# Reviewing a minibinder against an HPt domain

The binder covered a mostly helical surface on an HPt domain-containing protein from Eubacteriales, where exposed aromatic and aliphatic side chains lay between polar and charged edges. It was a three-helix minibinder of 63 residues.

Target: MVDFHKLRELGFDSENAKERFLGSEEFYFSCMKIYIRANDIAKLTELCRACDWENALECVHTMKGSTGNLALYGLYSHYSAMTDLFRSGEPLKAASLLPEAQEMEEKMRSAAGFYSAPEDV

Starting binder: MDKEAKDALKSLAKLFREVLKQNPKLSDIVEKVSKKFLKDDGFDDEDDKKEFLDFLKDYKDDD

All structures and effects on binding described here were computed, not measured. Each trial mutated the reference, meaning the best design up to that point. Mutated positions are the binder's, and the residues they contact are the target's.

## Helices 1 and 2 along the target surface

Trial 1 changed F to R at position 16, Q to W at 22 and V to F at 30. F16 had rested on target F21, F27 and C31, Q22 had touched I34 and hydrogen-bonded to R37, and V30 had met F27. The variant ranked far lower and could not be placed reliably. A charge in the hydrophobic patch and two bulky rings were all plausible causes.

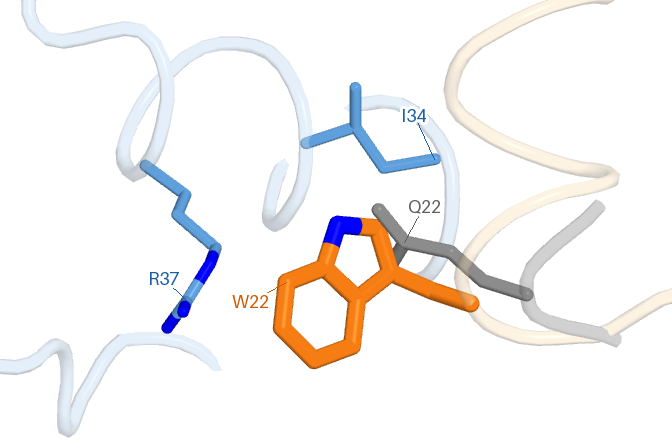
Q to W at position 22 near target I34 and R37, with the old side chain gray, the new one orange and target residues blue. Only one of the repeated predictions is pictured each time, with dashes for its possible hydrogen bonds; some don't hold up in repeat predictions, and the text doesn't count them.

Trial 2 changed E to A at position 4 and D to V at 7. Both had contacted target H61, and E4 had formed salt bridges with K64 and R87. Predicted affinity was about the same. Neither replacement held a steady contact, suggesting that these exposed polar interactions contributed little net binding.

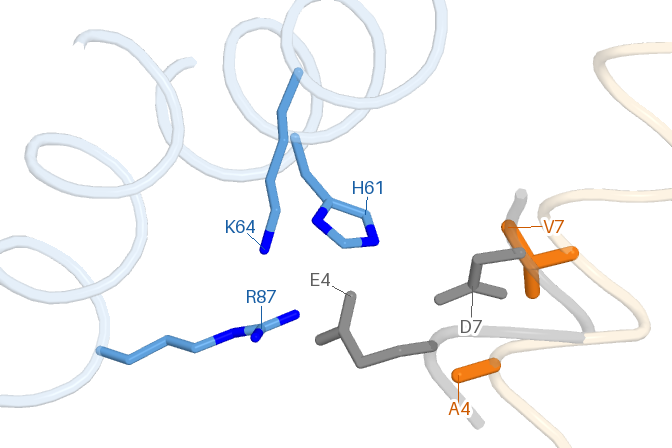
E to A at position 4 and D to V at 7, beside target H61, K64 and R87.

In trial 3, E to L at position 18 replaced a contact with target I34, and V to P at 33 replaced one with F21, L22 and F27. Predicted binding was far weaker, with no dependable pose. Proline, which lacks a backbone amide hydrogen, may have disrupted helix 2, although it was not tested alone.

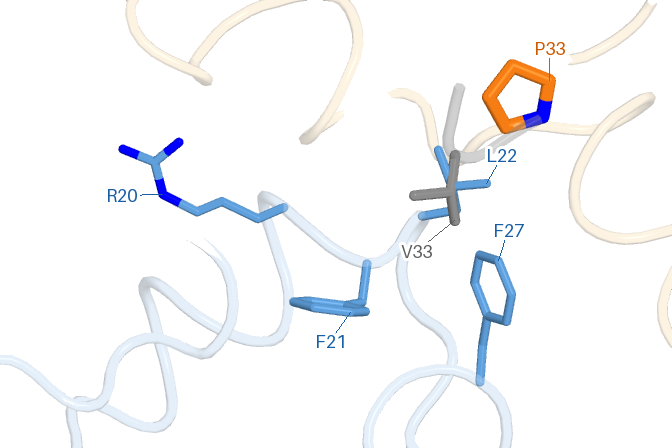
V to P at position 33, with target R20, F21, L22 and F27.

## Around target S66 and R37

Trial 4 changed S to T at position 11 and N to D at 23. S11 had only grazed target T62, G65, S66 and N69, and N23 had brushed S30. The ranking hardly moved. T11 settled against S66 while D23 brought a negative charge near E26, so a small gain and a small penalty may have cancelled.

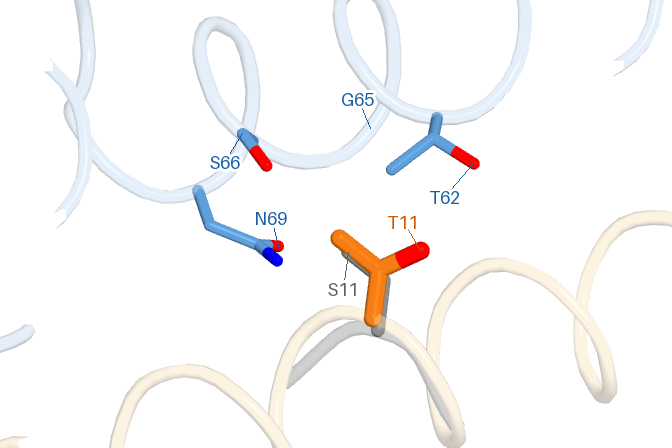
S to T at position 11, facing target T62, G65, S66 and N69.

Trial 5 changed S to V at position 11, Q to E at 22 and V to A at 30. The old residues had lain, respectively, loosely near target S66, against I34 and R37, and on F27. This variant was expected to be a stronger binder and became the reference. V11 packed against T62 and S66, E22 formed a salt bridge with R37, and A30 still reached F27. Binder E4 and K36 also gained packing on H61 and R20, respectively. Closer fit and charge pairing probably helped, but no mutation could be credited separately.

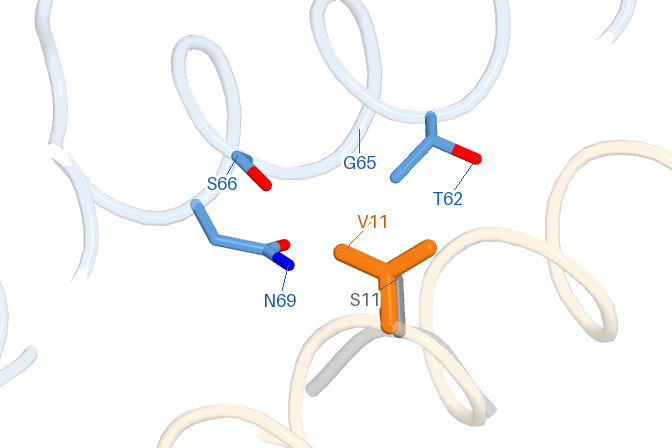
S to V at position 11, with target T62, G65, S66 and N69.

Trial 6 changed A to G at position 8, V to N at 19 and E to R at 22. The backbone of A8 had hydrogen-bonded to target N69, V19 had covered F27, S30 and C31, and E22 had paired with R37. Predicted affinity was far lower, and the pose was uncertain. Arginine facing arginine, a polar amide on the hydrophobic patch and a helix-loosening glycine could each have contributed.

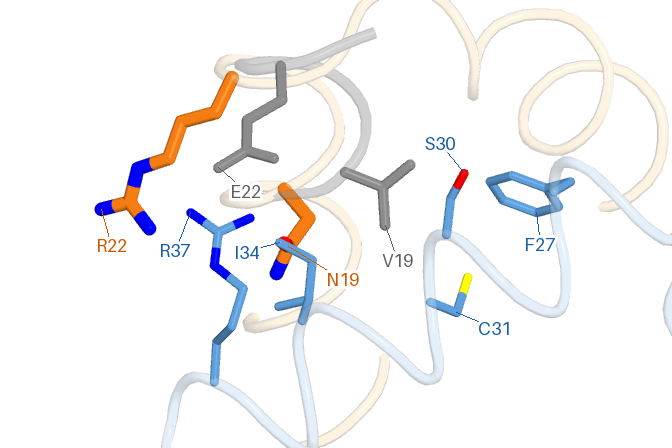
V to N at position 19 and E to R at 22, superimposed on the reference pose near target F27, S30, C31, I34 and R37.

## The hydrophobic patch and its rim

Trial 7 changed E to T at position 18, which had touched target I34, and F to D at 37, which had lain against R20, F21 and N69. The design ranked lower. T18 kept its contact and D37 formed a salt bridge with R20, but binder K36 lost its packing there. The new ion pair probably could not make up for the missing aromatic ring.

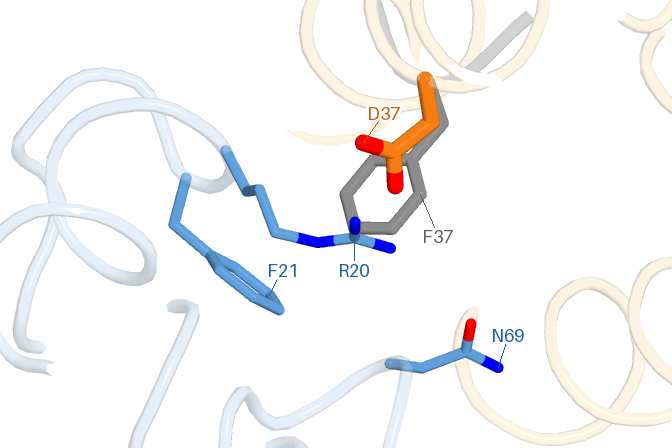
F to D at position 37, beside target R20, F21 and N69.

Trial 8 changed L to I at position 15, E to V at 18 and V to S at 19. L15 had touched target C31 and I34, E18 had touched I34, and V19 had covered F27, S30 and C31. Predicted binding was essentially unchanged. I15 and V18 kept the same partners, and S19 hydrogen-bonded to S30, perhaps compensating for lost packing.

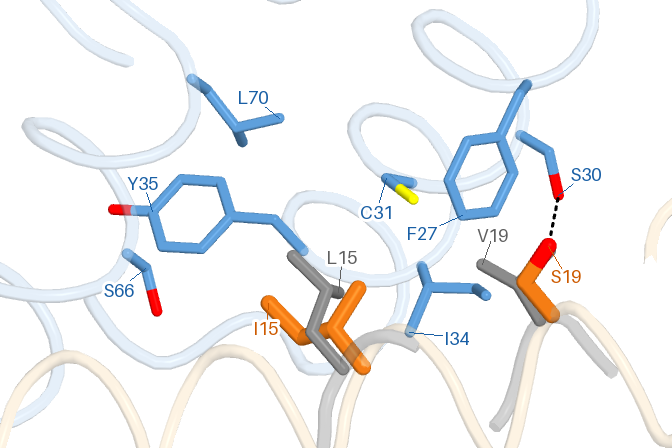
V to S at position 19 and L to I at 15, near target F27, S30, C31 and I34.

Trial 9 changed A to S at position 8, whose backbone had bonded to target N69, and D to E at 47, which had no stable partner. The variant ranked level with the reference. S8 added a second hydrogen bond to N69, possibly worth little because it replaced bonds to water, and E47 stayed clear of the target.

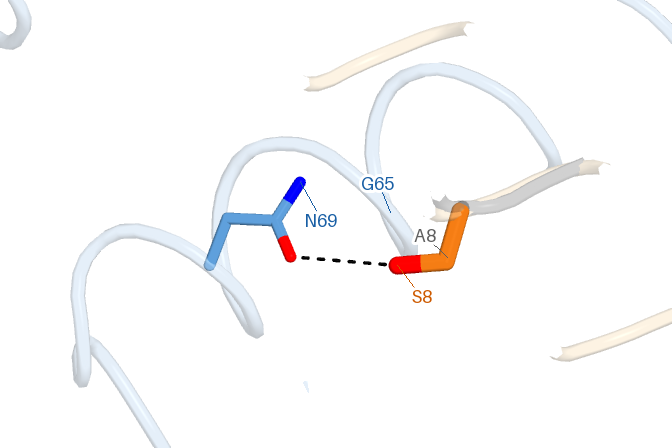
A to S at position 8, next to target G65 and N69.

Trial 10 changed D to S at position 7, E to Y at 18 and V to I at 19. These had contacted target H61, I34 and the F27, S30 and C31 cluster, respectively. The variant was expected to be a much weaker binder, and no convincing pose emerged. Since position 7 had already tolerated losing its contact, crowding from the larger neighbours at 18 and 19 seemed likelier.

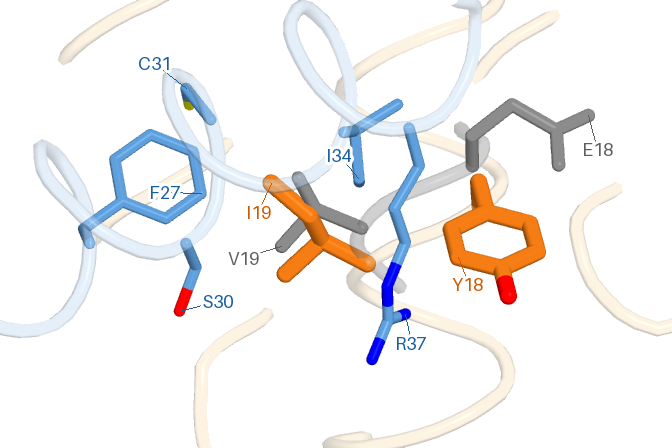
V to I at position 19 and E to Y at 18, with target F27, S30, C31, I34 and R37.

Trial 11 changed E to L at position 4, L to K at 15 and E to N at 22. E4 had engaged target H61, K64 and R87, L15 had packed against C31 and I34, and E22 had paired with R37. Predicted affinity was lower. L4 and N22 only skimmed the surface, and K15 retained just I34. Given trial 2, the likelier costs were the charge at 15 and the lost salt bridge at 22.

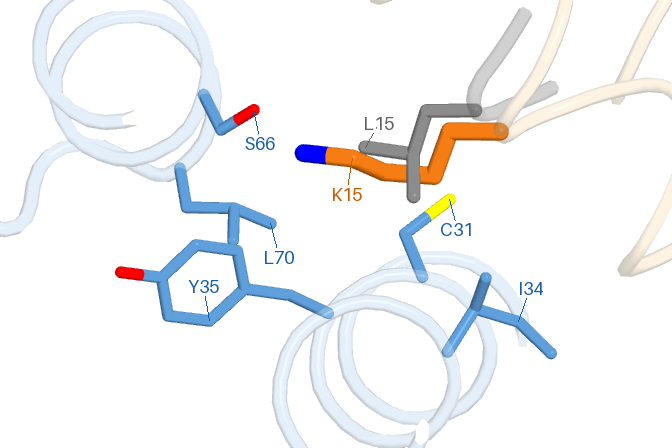
L to K at position 15, among target C31, I34, Y35, S66 and L70.

## Outlying positions and the helix contacts

Trial 12 changed D to A at position 41 and F to Q at 43, neither of which had touched the target consistently. The design ranked higher and became the reference. The replacements made no lasting contacts either, so the interface did not explain the gain. An effect on the end of helix 2 and its adjoining loop was possible.

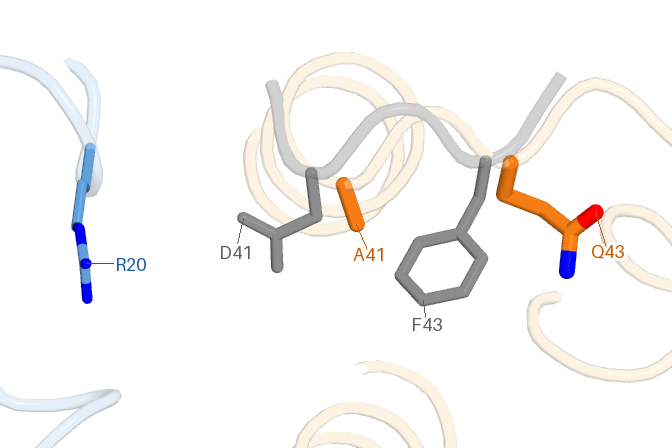
D to A at position 41 and F to Q at 43, with target R20.

Trial 13 changed L to Y at position 38, D to N at 48 and K to E at 57, all without steady target contacts. Predicted binding was weaker. The new residues also stayed off the target, while binder L15 lost a contact with L70 that it made in the reference. The cause was unclear, though the helices may have shifted.

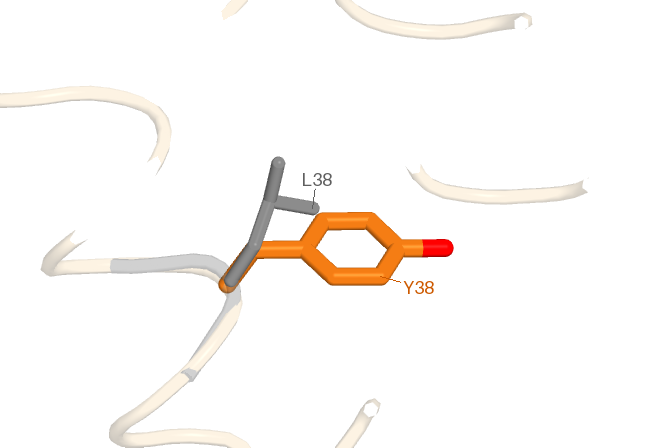
L to Y at position 38, with no target residue near enough to show.

Trial 14 changed L to F at position 15, A to V at 30 and K to H at 32. L15 had nestled against target C31, I34 and L70, A30 had met F27, and K32 had grazed L22. The variant ranked far lower. F15 contacted Y35 and S66 instead, while the other two kept their partners. The ring probably fitted the leucine's site poorly, though restoring valine at 30 may also have cost something.

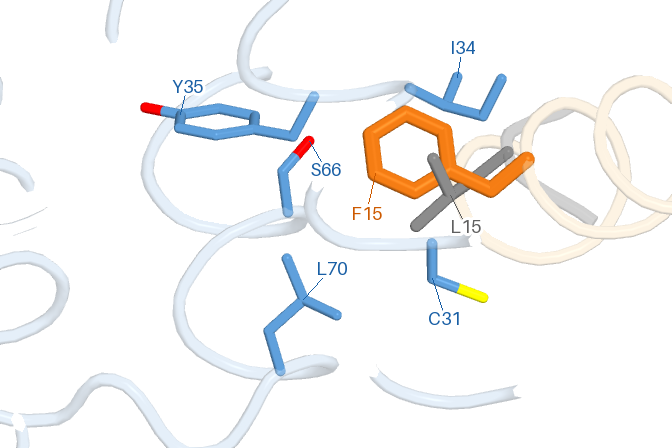
L to F at position 15, among target C31, I34, Y35, S66 and L70.

Trial 15 changed A to K at position 13, K to R at 32 and L to M at 53. Of these, only K32 had reached the target, lightly, at L22. Predicted affinity was higher, and the mutations were carried forward. R32 still only brushed L22, and the others made no steady contact, leaving the gain unexplained. Binder L15 again lost target L70, so that contact appeared dispensable.

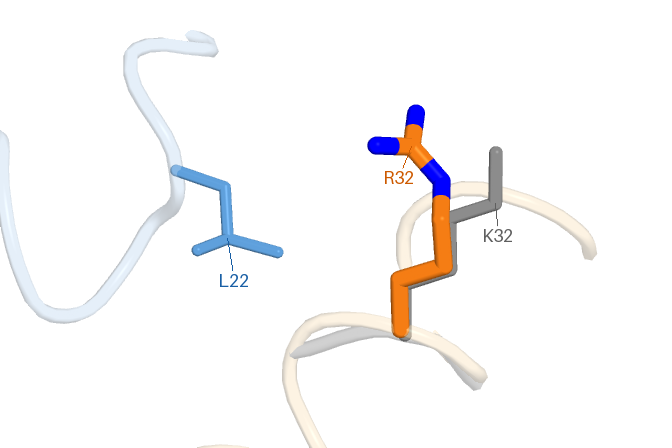
K to R at position 32, near target L22.

Trial 16 changed A to S at position 8, with its backbone bond to target N69, and D to S at 45, a loop residue without a regular partner. The variant was expected to be a weaker binder. S8 kept only the backbone bond and S45 gained nothing, so the contacts offered no clear reason.

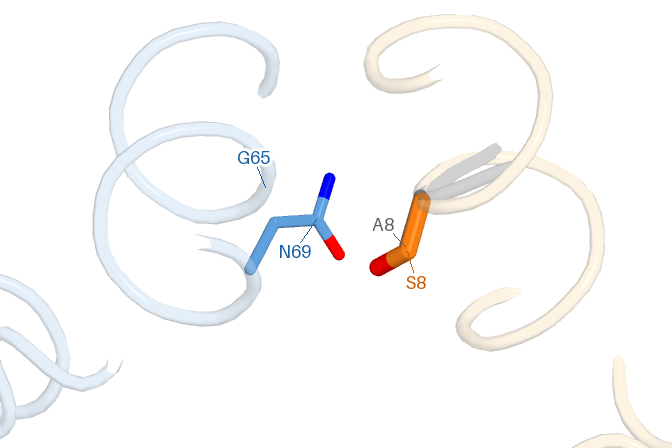
A to S at position 8, beside target G65 and N69.

Trial 17 combined A to S at position 8 with E to K at 18 and D to Y at 61. A8 had bonded to target N69, E18 had touched I34, and D61 had no steady partner. Predicted binding stayed about the same, as did these contacts. Lysine's aliphatic stem apparently served as well as glutamate's. Serine at 8 had now appeared in two neutral trials, casting suspicion on the loop mutation in trial 16.

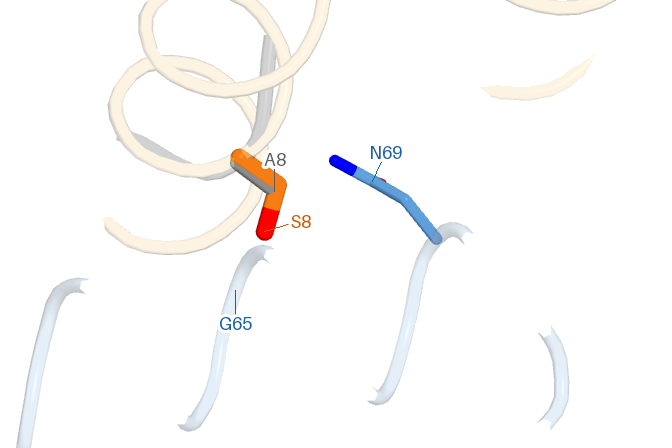
A to S at position 8, with target G65 and N69.

## What the target wants

The best design came from trial 15 and also carried the mutations of trials 5 and 12. It ranked far higher than the start, with a confidently predicted interface.

Final binder: MDKEAKDALKVLKKLFREVLKENPKLSDIAERVSKKFLKDAGQDDEDDKKEFMDFLKDYKDDD

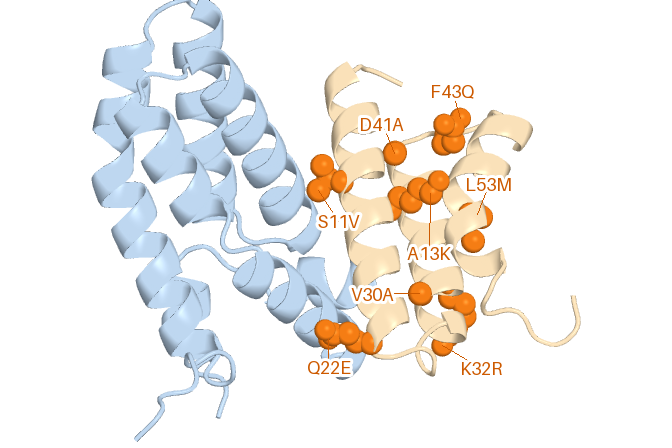
The final complex, with the target pale blue, the binder pale orange and side chains that differ from the start as orange spheres.

The predictions favored hydrophobic coverage of target F21, F27, C31 and I34. The binder supplied it with an aliphatic residue at 15, phenylalanines at 16 and 37, valines at 19 and 33, and alanine at 30. Isoleucine at 15 and serine at 19 were tolerated together. At the edges, the favored combination included valine at 11 against target T62 and S66, and glutamate at 22 opposite R37. Binder positions 4, 7 and 8 accepted some substitutions, and 18 accepted valine or lysine.

Variants ranked lower when they carried charges at binder positions 15, 16 or 37, aromatic rings at 15, 18, 22 or 30, arginine at 22, or proline in helix 2. These mutations always came with others, so they are best avoided as suspects. The predictions also responded in both directions to mutations away from the interface, so the supporting helices and loops deserve attention alongside the contact face.